Engineer: The target is the polymerase nucleotidyl transferase domain-containing protein from Larkinella.

Target sequence: MVKLDHPPLLGEGFRTIGVWQLDEYFLRPFQDTVVDPARRRYLINNFKLYLRELVKLQIQIEIWIDGSFTTKSPEPDDIDIVVWIDQPDLDTLSGPMLVLFDRMITERELVKVRYNIDVYLGERGNENDEAKFLKLFTGGHLAHYTKGFFKLILTDV

Starting binder: RRKKTPEYIRHLLLVQISVFREFVELYRQAGYKNPDIKRFIRKKRRYIRRIIRRYRSMVSEDLIRFLLDVLRRN

The predicted pose of the binder on its target:
């Protein structure tokens, strides 16, 4: 989870971004350093592939992005995310769509191995889930830094 | 929390076997040298066999034969 050995990219609150802005926020700040940001490029490419699969579910999905990926760490191991879905939308999934949902969200070990993403599911609008993930992603009371999150809204057609 | 209907058990088994197969392929691509993937394969094998044992009466014999064959070959 979040370990603040490095300053956060966003000091507080949330910033909503699009898929087209992933490079701008998570890669470009590292390209003029001595260390080639190959790890960050790799993680971003995997994340884009992962997001393409999620869009196929054709439901509204909000994603919170956190972890060392959202700090100034030059070589984070993975991307930590919470995938927020409304319960009624989740209840409509059946057949191949439910298989896709399980493979991309429920089967966390596969997602971690395949995409280097540590995925969690949150019920959108559930105050207990929101409190849980805010605590988890901020470490409760951060030892060294106040830290913000990034949001990404996946719009299905 | 889901009711354990035959349709649900069939769905669960289909997801689990597909994930099992994917771990086997990823393990092969890693040159059989990734202990985490090896552990995940072992865990999925046990889980699938347990579901089969517990819910055998809800699942067609053709599907059970297919699943056990996939597990045996890998």
């Amino acid at each position: 989870m979040v370990k603040l050995d490095h300053p956060p990219l966003l000091g507080e609150g949330f910033r909503t971004i699009g898929v087209w802005q992933l490079d701008e926020y998570f890669l470009r700040p590292f390209q003029d350093t001595v260390v080639d940001p190959a790890r960050r490029r790799y993680l971003i490419n995997n994340f884009k592939l992962y997001l393409r699969e999620l869009v196929k579910l054709q439901i509204q999905i909000e994603i919170w992005i956190d972890g060392s990926f959202t700090t100034k760490s030059p070589e984070p191991d993975d991307i930590d995310i919470v995938v927020w879905i409304d319960q009624p939308d989740l209840d409509t999934l059946s057949g191949p769509m439910l298989v896709l949902f399980d493979r991309m969200i429920t089967e966390r070990e596969l997602v971690k191995v395949r995409y280097n993403i540590d995925v969690y599911l949150g019920e959108r609008g559930n105050e207990n889930d929101e409190a849980k993930f805010l605590k988890l992603f901020t470490g409760g009371h951060l030892a060294h830094y106040t830290k913000g999150f990034f949001k990404l809204i996946l719009t299905d057609v | 929390r889901r009711k354990k209907t035959p349709e649900y058990i069939r769905h669960l088994l289909l997801v689990q076997i597909s994930v099992f197969r994917e771990f086997v392929e990823l393990y092969r691509q890693a040159g059989y040298k990734n202990p985490d993937i090896k552990r995940f394969i072992r865990k999925k094998r046990r889980y699938i066999r347990r579901i089969i044992r517990r819910y055998r009466s809800m699942v067609s014999e053709d599907l059970i034969r297919f699943l056990l064959d996939v597990l045996r070959r890998n």

Analyst: Every structure and effect on binding here is computed rather than measured, reflecting how a structure prediction model judges the interface.

Engineer: What does V19N/E22K do in the binder's first helix?

Analyst: Predicted binding is far weaker, with no reliable bound pose. In the starting design, our template, Val19 rests against target Glu107 and Leu110, while Glu22 forms salt bridges with target Arg103 and Arg114. Lysine probably repels those arginines and asparagine makes a nonpolar contact polar, but their effects can't be separated.

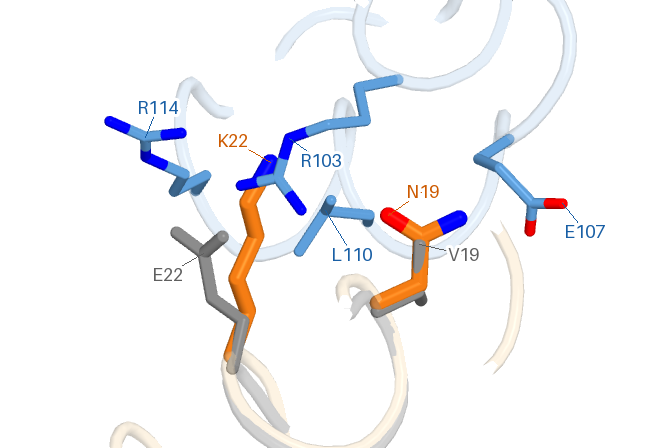
V19N/E22K overlaid on the template's pose, with old side chains gray, new ones orange, and target Arg103, Glu107, Leu110 and Arg114 blue. Only one of the repeated predictions is pictured each time, with dashes for its possible hydrogen bonds; some don't hold up in repeat predictions, and the text doesn't count them.

Engineer: And I64V, in the third helix?

Analyst: Predicted affinity is essentially unchanged. Neither side chain keeps a contact with the target, and the template retains Ile64.

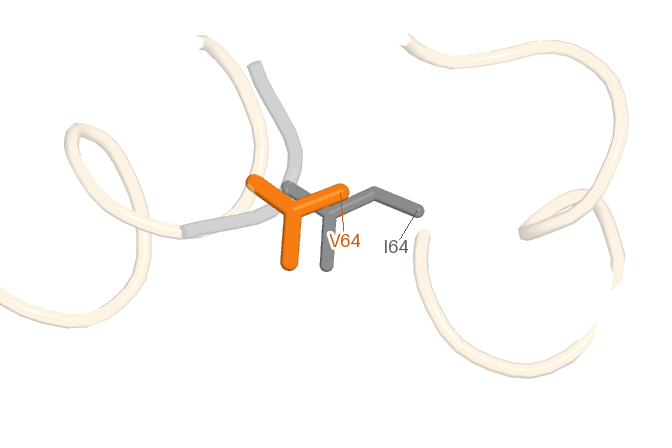
I64V, with no target residue near enough to draw.

Engineer: What about E22D?

Analyst: It is predicted to boost binding, and this mutant becomes the template. Like glutamate, Asp22 pairs with target Arg103 and Arg114 and lies against Leu110 and Arg114, so the contacts don't explain the gain. The shorter acid may give up less flexibility on binding.

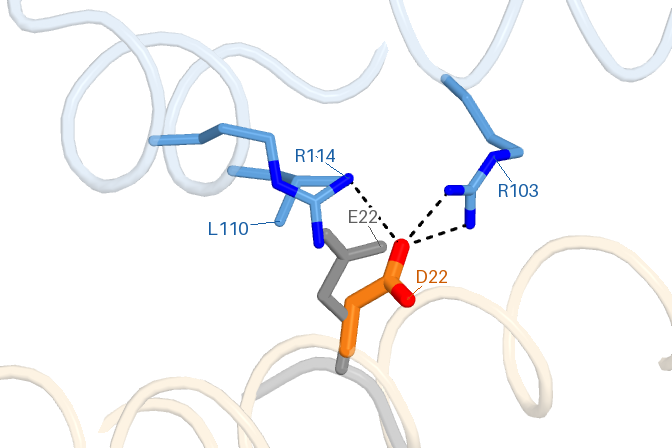
E22D beside target Arg103, Leu110 and Arg114.

Engineer: How does D22Y fare?

Analyst: Predicted affinity falls sharply, and the binder can't be placed with confidence. Tyrosine is bulky and neutral, so it presumably can't replace an acid that bridges target Arg103 and Arg114. Asp22 stays.

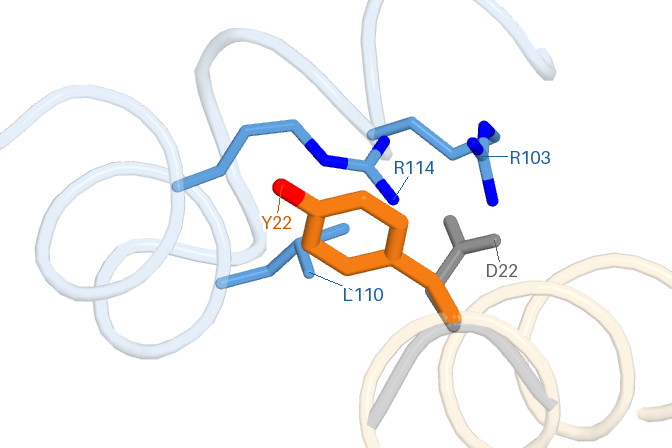
D22Y overlaid on the template's pose, with target Arg103, Leu110 and Arg114.

Engineer: And D22Y/F23I?

Analyst: This is also predicted to diminish binding greatly, leaving no dependable pose. Besides the acid, it removes the binder's Phe23 ring, which covers target Glu109, Leu110 and Val113. D22Y alone already causes a large drop, so we learn little about isoleucine.

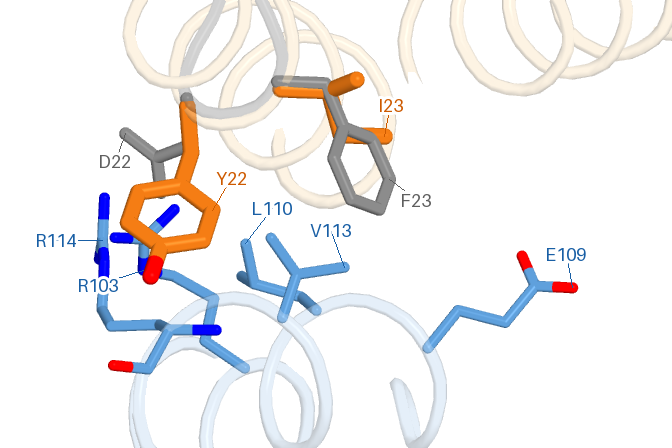
D22Y/F23I overlaid on the template's pose, with target Arg103, Glu109, Leu110, Val113 and Arg114.

Engineer: What happens with H11K/I37L, spanning the first and second helices?

Analyst: Predicted binding is much weaker. Binder His11 sits against target Leu98 and Val99 and hydrogen-bonds to Asp102. Lysine makes a salt bridge to Asp102 but loses the packing, while Leu37 touches target Val113 as isoleucine does. Binder Val15 and Asp22 also lose packing against target Asp102 and Arg114, respectively. H11K looks the likelier cause, though it isn't isolated.

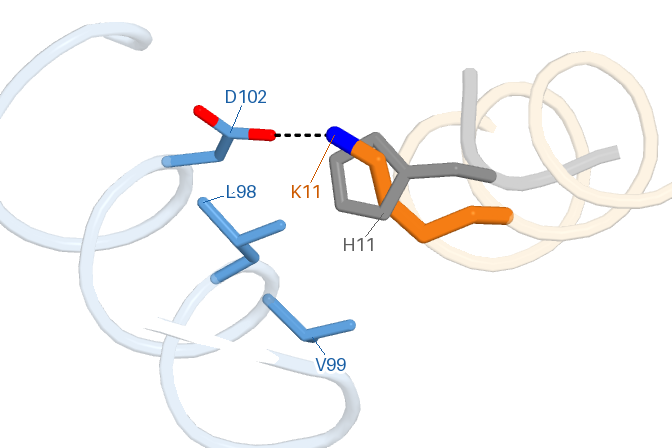
H11K beside target Leu98, Val99 and Asp102.

Engineer: What about L26V/K43I?

Analyst: Predicted affinity falls a long way. Leu26, in the first helix, only grazes the target, whereas valine settles against target Val113 and Arg114. In the second helix, however, Ile43 gives up lysine's salt bridge to target Glu109, and binder Ser18 loses its hydrogen bond to target Arg103. Those polar losses may outweigh the new packing.

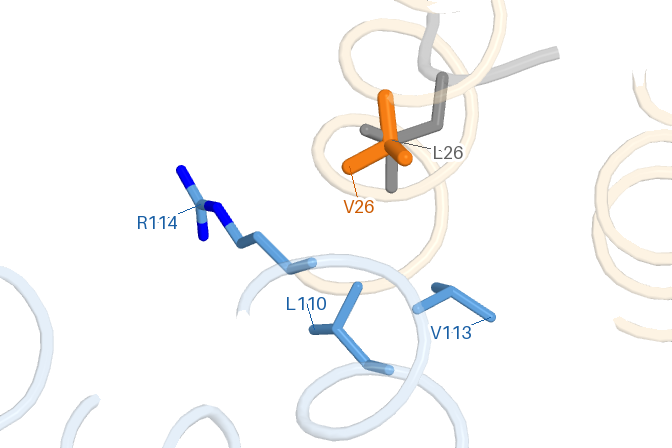
L26V beside target Leu110, Val113 and Arg114.

Engineer: And V15W/L26D?

Analyst: The pair is predicted to diminish binding severely, and no clear pose emerges. Binder Val15 fits against target Val99 and Asp102, where tryptophan may be too large. Asp26 would put a charge near target Arg114, but also near nonpolar Leu110 and Val113. Either change could be responsible.

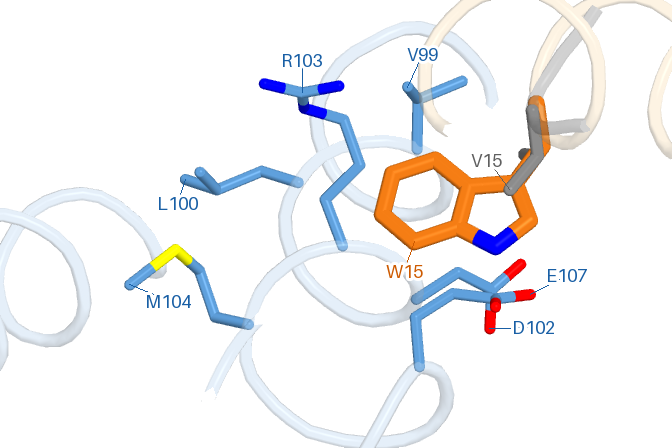
V15W overlaid on the template's pose, with target residues including Val99, Asp102 and Arg103.

Engineer: How about F23R/K44R?

Analyst: Predicted binding is far weaker, and the pose becomes uncertain. Arg23 replaces a ring lying on target Leu110 and Val113 with a charge, probably a poor match. Arg44 keeps the charge of binder Lys44, which pairs with target Glu107, so it seems milder, but neither change is seen alone.

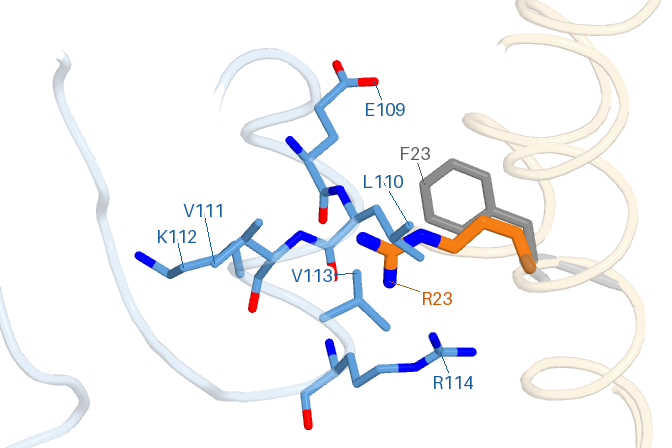
F23R overlaid on the template's pose, with target residues including Glu109, Leu110 and Val113.

Engineer: What does Q16L/V19D do?

Analyst: Predicted affinity falls steeply, with no trustworthy pose. Leucine can't reproduce the hydrogen bond from binder Gln16 to target Glu107. Asp19 would bring a negative charge to where valine meets Glu107 and Leu110, so repulsion may add to the loss.

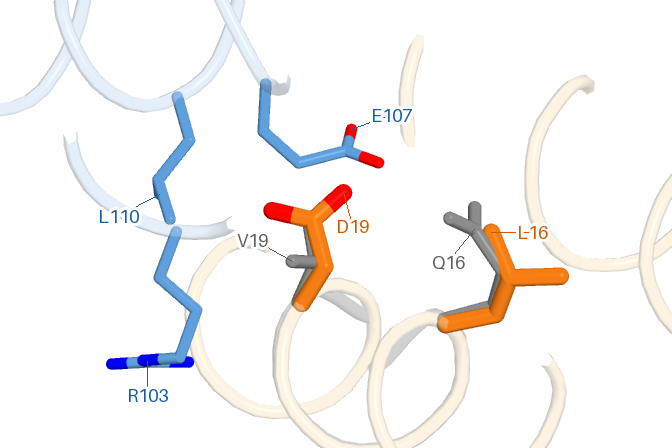
Q16L/V19D overlaid on the template's pose, with target Arg103, Glu107 and Leu110.

Engineer: And V15T/L26F?

Analyst: This mutant has much weaker predicted binding. Phe26 lies against target Leu110, Val113 and Arg114, which leucine only brushes, but binder Asp22 stops packing against Arg114. Thr15 still touches target Asp102 and loses Val99. Threonine may be too polar, or the ring may disturb its neighbors; added contact at one position doesn't guarantee an overall gain.

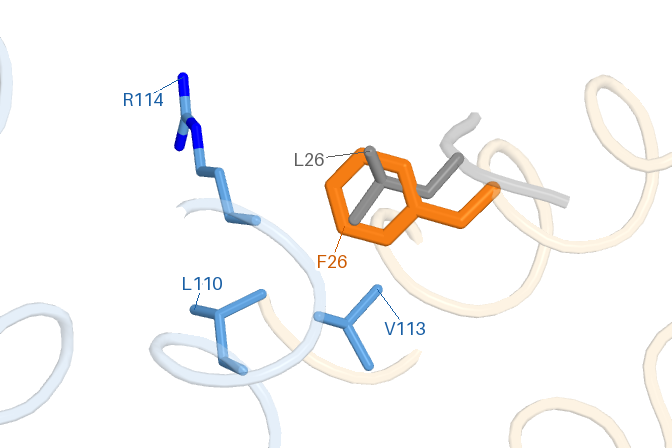
L26F beside target Leu110, Val113 and Arg114.

Engineer: What about K38L, in the second helix?

Analyst: Predicted binding stays about level. Neither lysine nor leucine engages the target consistently here, and the change isn't kept.

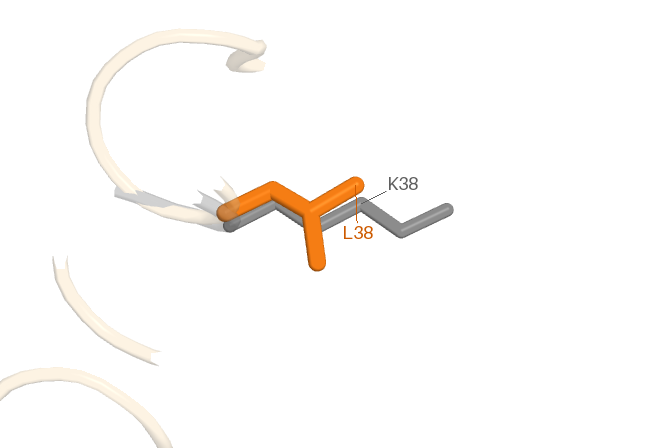
K38L, with no target residue near enough to draw.

Engineer: And F40H, in the same helix?

Analyst: Predicted affinity hardly moves. Binder Phe40 rests on target Glu109 and Val113. Histidine loses Val113 but stays against Glu109 and adds a hydrogen bond to it, apparently an even trade. The template still carries only E22D.

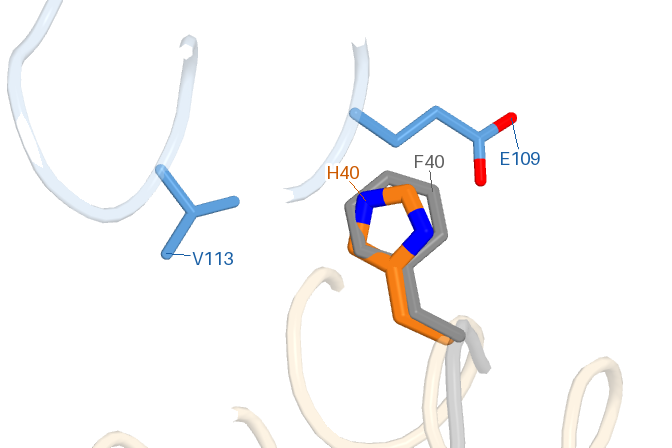
F40H beside target Glu109 and Val113.

Engineer: How does V15A fare?

Analyst: It is predicted to diminish binding greatly. Alanine loses valine's hold on target Val99 and Asp102. Binder His11 also loses its hydrogen bond to Asp102, and Asp22 its packing against target Arg114, although binder Leu26 gains contact with target Val113. Valine's branched side chain probably helps seat the whole helix.

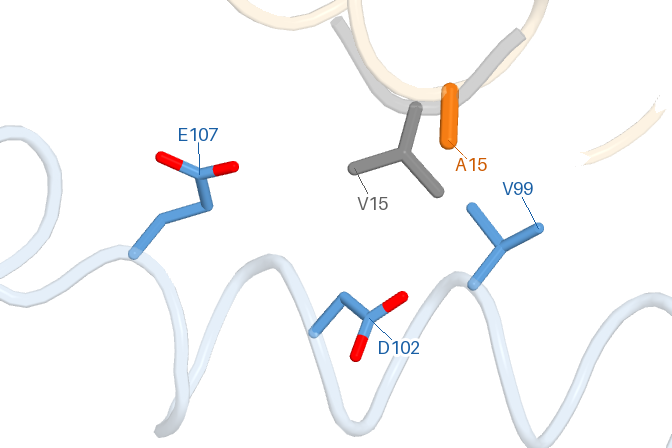
V15A beside target Val99, Asp102 and Glu107.

Engineer: What about H11M?

Analyst: Predicted binding is far weaker. Methionine touches target Gly95 instead of Leu98 and Val99, and the hydrogen bond to target Asp102 disappears. Histidine seems to suit this spot by combining packing with a polar bond, a combination neither methionine nor lysine reproduces.

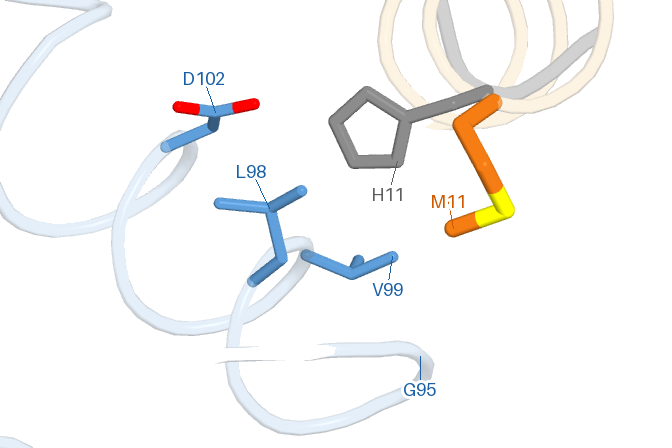
H11M beside target Gly95, Leu98, Val99 and Asp102.

Engineer: And S18I/F40H?

Analyst: Predicted affinity rises, and both changes enter the template. Ile18 swaps serine's hydrogen bond to target Arg103 for packing against it, plausibly along the arginine's nonpolar stem. His40 again hydrogen-bonds to target Glu109, and binder Leu26 now rests on target Arg114. Since F40H alone makes little difference, S18I likely drives the gain, by itself or in concert with histidine.

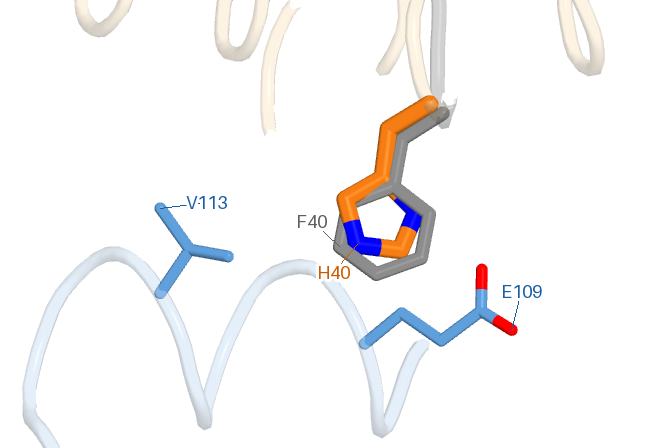
F40H in the S18I/F40H mutant, beside target Glu109 and Val113.

Engineer: Which design is best overall?

Analyst: The one carrying S18I/E22D/F40H. Its predicted binding is far stronger than the starting design's, and its interface is modelled with confidence.

Final binder: RRKKTPEYIRHLLLVQIIVFRDFVELYRQAGYKNPDIKRHIRKKRRYIRRIIRRYRSMVSEDLIRFLLDVLRRN

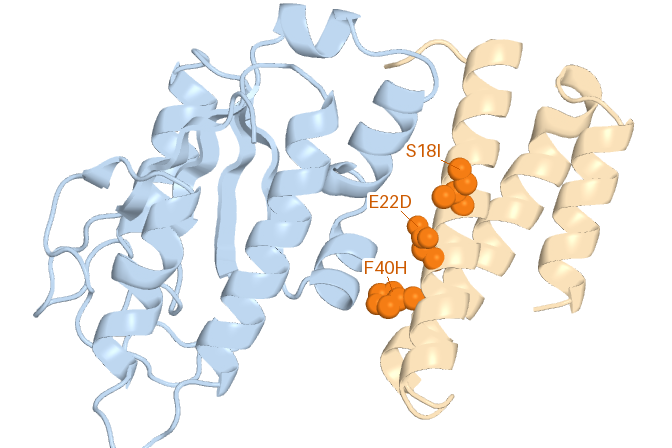
The final complex, with the target pale blue, the binder pale orange and side chains that differ from the start as orange spheres.

Engineer: What does this target want from a binder?

Analyst: The predictions favor two helices that cover the target's nonpolar side chains and pair with the charges among them. On the first, they favor an acid at position 22, aspartate over glutamate, facing target Arg103 and Arg114, with Ile18 against Arg103. Binder His11 and a compact, branched Val15 suit the patch of target Leu98, Val99 and Asp102. Nonpolar Val19 and Phe23 cover target Leu110, and Gln16 hydrogen-bonds to target Glu107.

On the second helix, Ile37 meets target Val113, position 40 accepts phenylalanine or histidine, and Lys43 and Lys44 pair with target Glu109 and Glu107. Support for binder positions 16, 19, 23, 37, 43 and 44 is less direct, resting on contacts and paired changes. The same goes for keeping Leu26.

The clearest things to avoid are losing the acid at 22, shrinking Val15 and replacing His11. Paired changes also argue against polar or charged residues at 19 and 23, and a bulky or polar one at 15. The changes at 38 and 64, which make no lasting target contact, leave predicted binding about the same.